# Substitutions in a nanobody against an Elusimicrobiota cytoplasmic protein

The target was a cytoplasmic protein from unclassified Elusimicrobiota, or possibly one domain of it.

Target sequence: MNKKLLFMIFTDEACKQNHAFMYALECHKKGNKVRIILEGPAAACLNRLPEDGKFSGLFKLAKKNGLIEGVCKTAAGGCSTNKKARNVARMTEAEGLELISDLNGHAGIGRFIKNGYQVLVF

Starting nanobody, numbered sequentially: QVQLVESGGGLVRPGGSLRLSCAASGSISSMSYMGWYRQAPGKQRELVARIYRNGVTEYADSVKGRFTISRDNAKNAVYLQMNSLKPEDTAVYYCNAMNRREGGKEYWGQGTQVTVSS

Predicted complex (target, then binder):
């Protein structure tokens, strides 16, 4: 029996971000449906990709397995005039990932709840 | 609902080329990504190449520089140009598509055999 798990990652703490990705990958390897959304301060974790080989490896593997649903558009600065804030949105697009805005500019969870996902918040 | 059908597989000598085609029964423009996976006997299915809706591409390290994925939205088709083929590229190649708006619906083709052999 396979679970459906949505990992909502809000934390800006690098260790917790690493562990959230590690748990998502573990659950996926065990046969669960896993999706990851980067929200709030966690959207900035894309800045870690060029600088942190361990995190980059986790991110790349999760992405290869189709686990990364996307990044909250508002959290990524997709509507901001601040150039630094918009860098995360540009990095998201450069990775081929979605900027999600289906809840008033934010990433909603409703479609996951409707489809039987359990939500894990970090 | 979309159906995916692969073609272009076959037997080729090492160093040769093949072009795989994946025909979709419907529009592919809204797919979050489309791609090619391969599976050799007794091994797990592995990602070979992927193209995202915004045109970004990804490749397995083992095929980078030799394989090129492309997409034609007007023909509802995805292609894999495979150059400099090696015996280790021998596998069944599957076309794959993901539509996240349909509750994360994933589509798979039936596969096409590629054999690289003297």

All structures and binding effects were computed, and none was tested experimentally.

## Trial 1: Ser32→Trp/Tyr33→Phe

Ser32→Trp/Tyr33→Phe was evaluated for its effect on binding, and the prediction was unfavorable. In the starting binder's CDR1, Ser32 had grazed target Glu98, and Tyr33 target Gly66. The variant could not be placed reliably, so neither the added bulk nor the lost hydroxyl could be singled out.

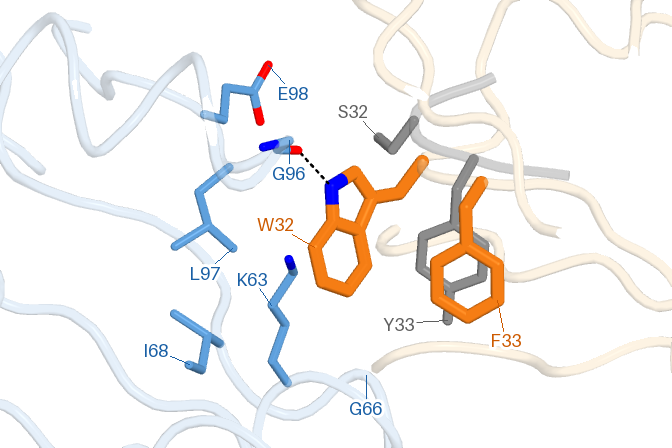
Ser32→Trp/Tyr33→Phe near target Gly66 and Glu98, with old side chains gray, new ones orange and target residues blue. Throughout, dashed lines are the polar contacts of just the one model drawn; the text follows the consensus of the predictions, so the two can differ.

## Trial 2: Tyr52→Trp/Gly104→Pro

The Tyr52→Trp/Gly104→Pro substitutions greatly reduced predicted affinity. Tyr52 in CDR2 had rested against target Lys63 and Gly96, while Gly104 in CDR3 had brushed target Arg35. No dependable complex emerged; the larger ring or the stiffer loop may have been responsible.

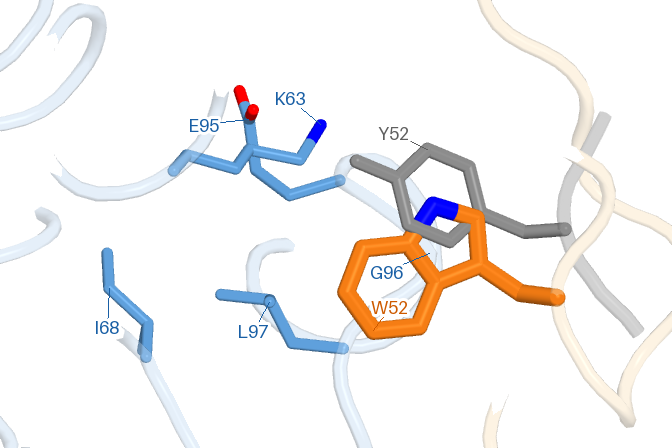
Tyr52→Trp near target Lys63 and Gly96.

## Trial 3: Ser32→Asn/Gly104→Asn

In the Ser32→Asn/Gly104→Asn variant, predicted recognition was poorer than in the incumbent, still the starting design. Glancing contacts became hydrogen bonds, from Asn32 to target Glu98 and from Asn104 to target Arg35, against which it also packed. These added contacts did not explain the decline.

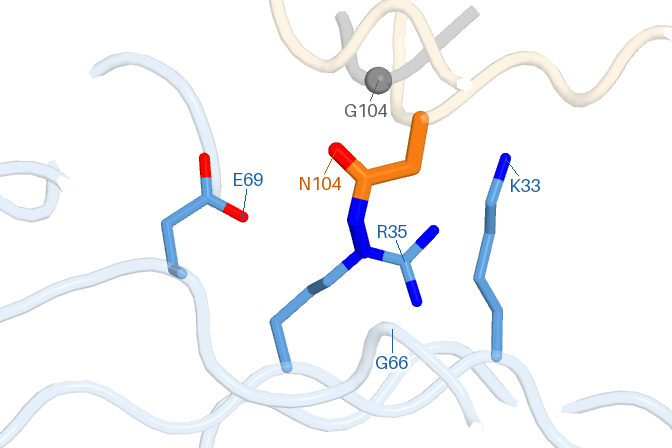
Gly104→Asn near target Lys33 and Arg35.

## Trial 4: Tyr52→His/Val56→Leu

With Tyr52→His/Val56→Leu, the binder was expected to bind far less strongly. Both original CDR2 side chains had lain against target Gly96, with Val56 also meeting target Ala94. The variant's placement was uncertain, but a smaller, more polar ring and a longer aliphatic neighbor may have fitted this patch poorly.

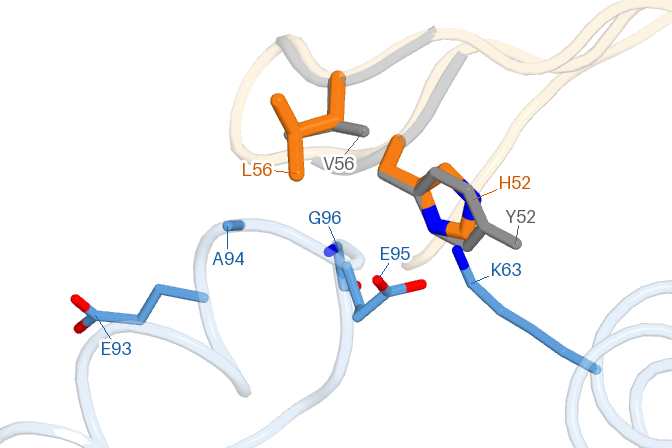
Tyr52→His/Val56→Leu overlaid on the earlier pose, near target Lys63, Ala94 and Gly96.

## Trial 5: Thr57→Ile/Gly103→Pro

Thr57→Ile/Gly103→Pro was assessed for binding, and the prediction was favorable. Binder position 57 in CDR2 made no persistent contact before or after. In CDR3, Gly103 had only skimmed target Asn115, whereas Pro103 packed against target Phe112 and Tyr117 and hydrogen-bonded through its backbone to the latter.

Proline's nonpolar ring suits aromatic surfaces and restrains a loop, making it the likelier contributor, although neither change was tested alone. Both were carried forward.

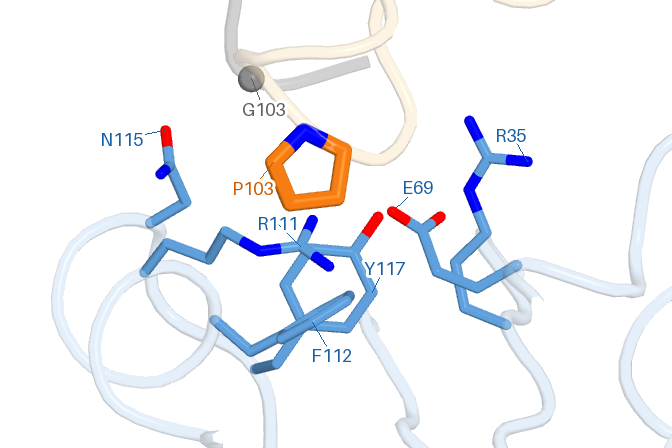
Gly103→Pro near target Phe112, Asn115 and Tyr117.

## Trial 6: Tyr52→Phe

The Tyr52→Phe substitution sharply reduced predicted affinity relative to the new incumbent. Tyr52 had packed against target Gly96, and removing just its hydroxyl left no reliable binding mode. The hydroxyl therefore seemed important, though that packing contact alone did not show why.

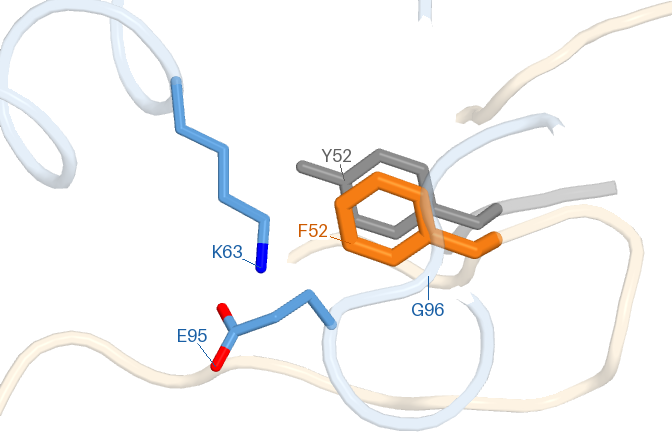
Tyr52→Phe near target Lys63, Glu95 and Gly96.

## Trial 7: Arg50→Met/Arg100→Leu

In the Arg50→Met/Arg100→Leu variant, modeled recognition was far poorer than in the incumbent. Arg50 in CDR2 had hydrogen-bonded to the target backbone at Lys63 and Lys64; Arg100 in CDR3 had lightly touched target Glu69, Glu98 and Arg111. Neither replacement side chain could donate hydrogen bonds or complement acidic residues, perhaps explaining why no convincing complex formed.

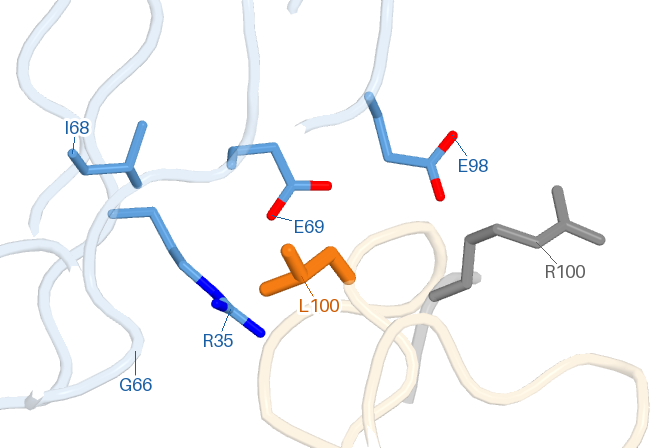
Arg100→Leu overlaid on the earlier pose, near target Glu69 and Glu98.

## Trial 8: Tyr52→Glu

With Tyr52→Glu, the binder was expected to bind much more weakly. It adopted a different pose, in which Glu52 had no lasting partner. A flexible carboxylate was probably a poor replacement for the aromatic ring that had covered target Gly96.

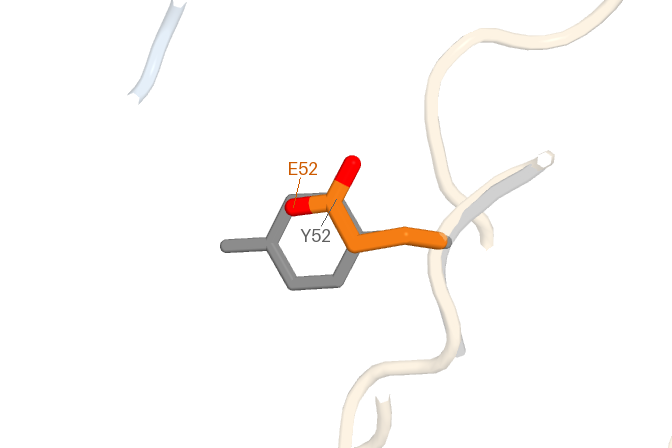
Tyr52→Glu, with the old binder overlaid on the new pose and no target residue close enough to draw.

## Trial 9: Glu102→Ile

Glu102→Ile was evaluated for binding, and the prediction was strongly favorable. Glu102 in CDR3 had lacked a steady partner, and Ile102 merely grazed target Asn115, but binder Arg100 gained a salt bridge to target Glu98. The benefit may thus have been indirect, with removal of a nearby negative charge freeing that arginine or reshaping the loop. Ile102 joined the incumbent.

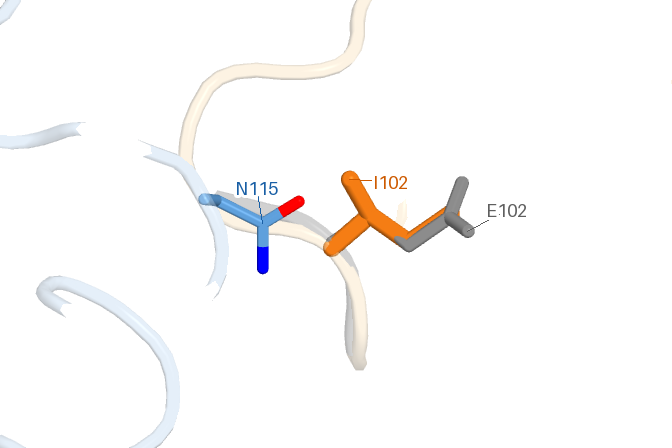
Glu102→Ile near target Asn115.

## Trial 10: Pro103→Trp

The Pro103→Trp substitution greatly lowered predicted affinity. The incumbent's proline had nestled against target Arg111, Phe112, Asn115 and Tyr117, keeping its backbone hydrogen bond to the tyrosine. Tryptophan gave no trustworthy placement, suggesting that the site favored a compact, constrained residue.

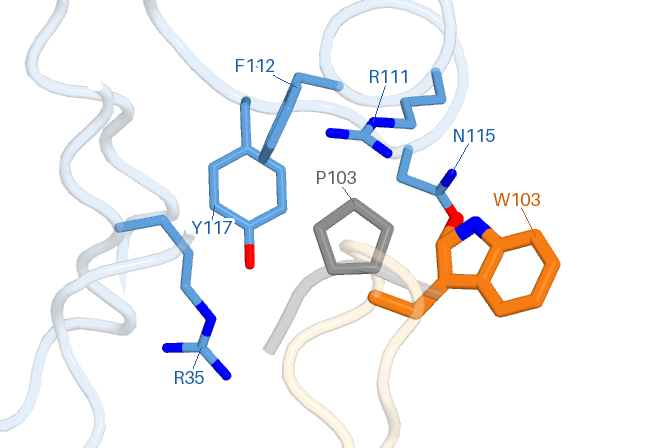
Pro103→Trp near target Arg111, Phe112 and Tyr117.

## Trial 11: Tyr33→Ile/Pro103→Phe

In the Tyr33→Ile/Pro103→Phe variant, predicted recognition fell far below the incumbent's. Tyr33 had only brushed target Gly66, whereas Pro103 had been well seated by target Phe112 and Tyr117. Losing proline was a plausible cause, but the paired change and an unresolved binding mode left this open.

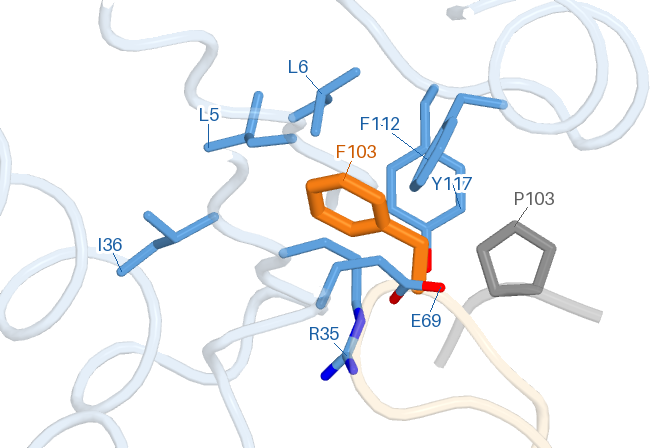
Pro103→Phe overlaid on the earlier pose, near target Arg35, Phe112 and Tyr117.

## Trial 12: Ile102→Glu/Pro103→Val

With Ile102→Glu/Pro103→Val, the binder was expected to bind far less strongly. Val103 kept proline's packing partners but lost the backbone hydrogen bond to target Tyr117. Binder Arg100 gave up its salt bridge to target Glu98, bonding instead to the backbone of target Gly66 and approaching the like charge of target Arg35.

Binder Tyr52 also lost a hydrogen bond to target Lys63, while binder Ser32 gained one to target Glu98. Because restoring glutamate reversed trial 9, valine's own effect remained unclear.

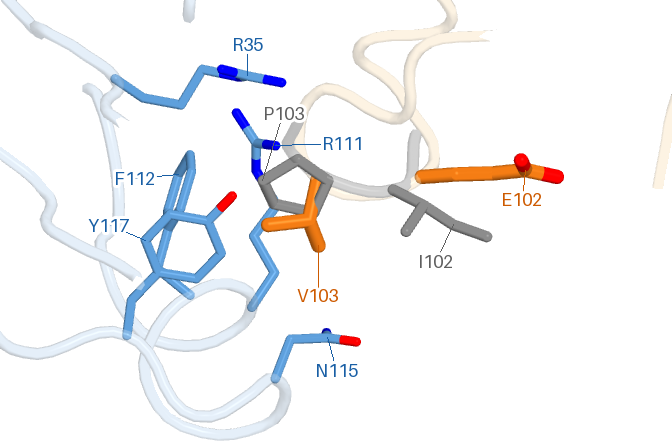
Ile102→Glu/Pro103→Val near target Phe112, Asn115 and Tyr117.

## Trial 13: Arg101→Ile

Arg101→Ile was assessed for binding, and the prediction was roughly neutral. A marginal contact between this CDR3 residue and target Arg111 gave way to a hydrogen bond from the binder's backbone. The arginine side chain appeared dispensable, but the substitution was not retained.

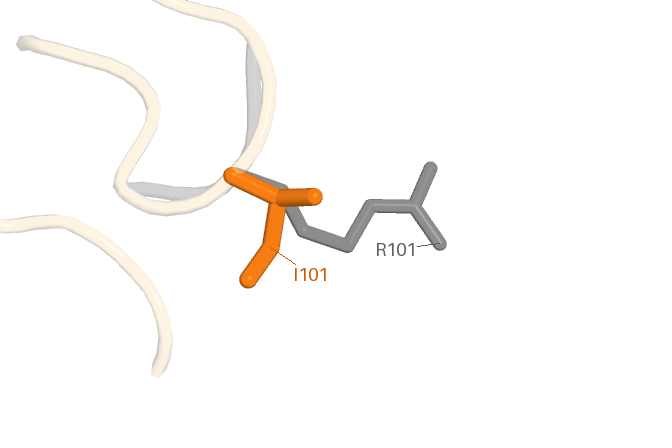
Arg101→Ile, with no target residue close enough to draw.

## Trial 14: Tyr33→Arg/Arg53→Leu

The Tyr33→Arg/Arg53→Leu substitutions severely reduced predicted affinity. Leu53 in CDR2 forfeited arginine's salt bridge to target Glu98. Arg33 packed against target Gly66 and hydrogen-bonded to its backbone, but brought positive charge near target Arg35. The binder's framework residues Tyr37 and Leu47 also lost hold of target Lys64, so both poorer charge matching and altered seating may have contributed.

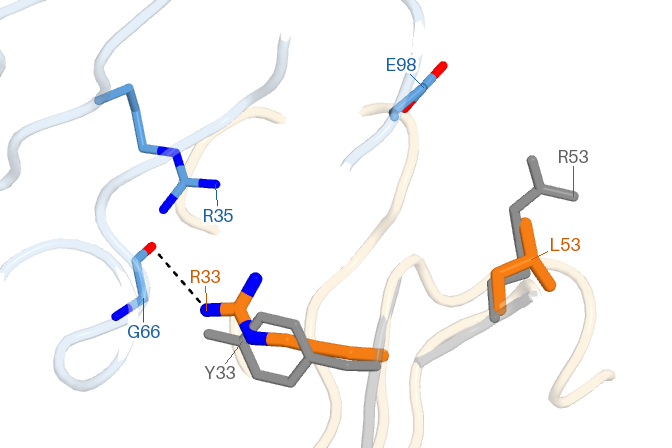
Tyr33→Arg/Arg53→Leu near target Arg35, Gly66 and Glu98.

## Trial 15: Asn54→Asp/Val56→Thr

In the Asn54→Asp/Val56→Thr variant, computed recognition was much poorer than in the incumbent. Asn54 had hydrogen-bonded to the backbone of target Glu93, and Val56 had rested on target Gly96. No reliable complex emerged despite the similar shapes, possibly because aspartate lacked the amide donor or threonine made a nonpolar contact polar.

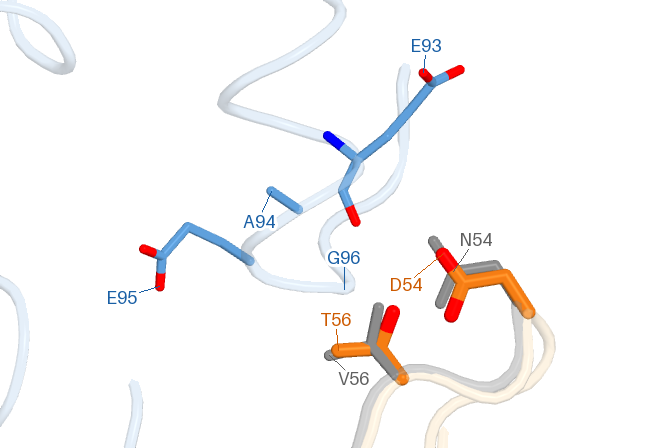
Asn54→Asp/Val56→Thr overlaid on the earlier pose, near target Glu93 and Gly96.

## Trial 16: Tyr52→Arg/Pro103→His

With Tyr52→Arg/Pro103→His, the binder was expected to bind far more weakly. The changes removed both the tyrosine engaging target Lys63 and Gly96 and the proline lying against target Phe112 and Tyr117. The variant's orientation was uncertain, and either loss might have sufficed.

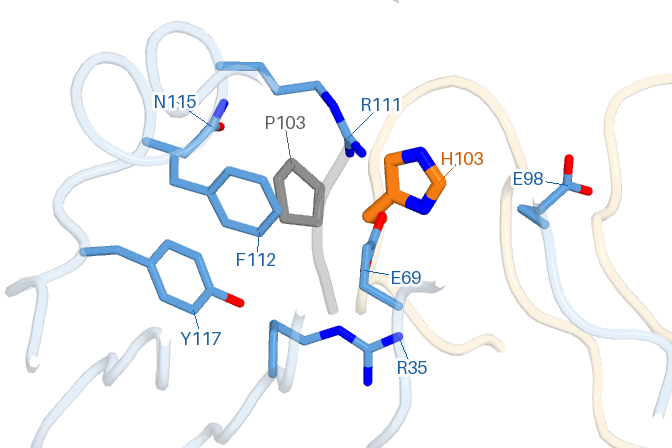
Pro103→His overlaid on the earlier pose, near target Phe112 and Tyr117.

## Trial 17: Val56→Ile/Glu106→Tyr

Val56→Ile/Glu106→Tyr was evaluated for binding, and the prediction was strongly unfavorable. Ile56 kept valine's contact with target Gly96 and added target Ala94. In CDR3, Tyr106 hydrogen-bonded to the backbone of target Asn65, whereas glutamate had made no stable contact. These gains left the result unexplained.

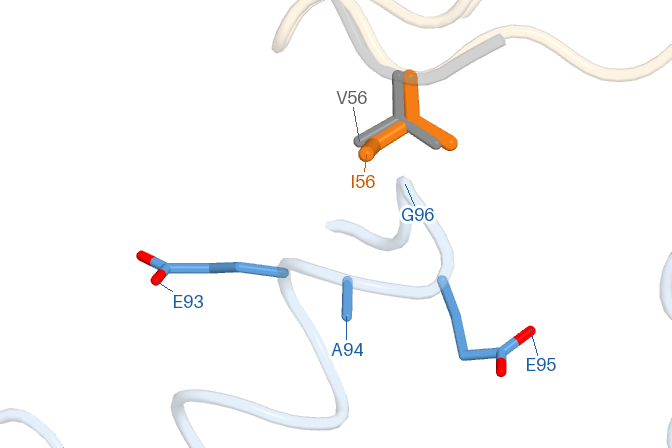
Val56→Ile near target Ala94 and Gly96.

## What the predictions favored

The best design combined Thr57→Ile/Glu102→Ile/Gly103→Pro and was predicted to bind far better than the starting nanobody, through a confidently modeled interface.

Final sequence: QVQLVESGGGLVRPGGSLRLSCAASGSISSMSYMGWYRQAPGKQRELVARIYRNGVIEYADSVKGRFTISRDNAKNAVYLQMNSLKPEDTAVYYCNAMNRRIPGKEYWGQGTQVTVSS

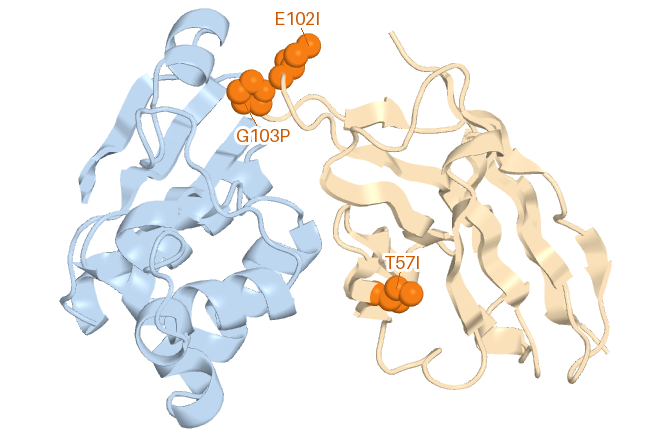
The final complex, with the target pale blue, the binder pale orange and the substituted side chains as orange spheres.

The predictions favored preserving the binder's CDR2 contacts: hydrogen-bond donors at Arg50 and Asn54 for the target backbone, a small nonpolar Val56 against target Gly96, and salt bridges from Arg53 to target Glu98 and from Glu58 to target Lys63. The clearest case was Tyr52, where even phenylalanine fared badly. The other positions were changed only in pairs or left untested, and no trial altered framework Tyr37 or Leu47, which held target Lys64.

In CDR3, they favored compact Pro103 against target Phe112 and Tyr117, and isoleucine over glutamate at 102, with Arg100 reaching target Glu98 and the Gly104 backbone bonding to target Lys33. They disfavored bulky aromatics at 103 and variants that brought positive charge near target Arg35 while giving up a salt bridge to target Glu98. Extra hydrogen bonds alone did not ensure better predicted binding.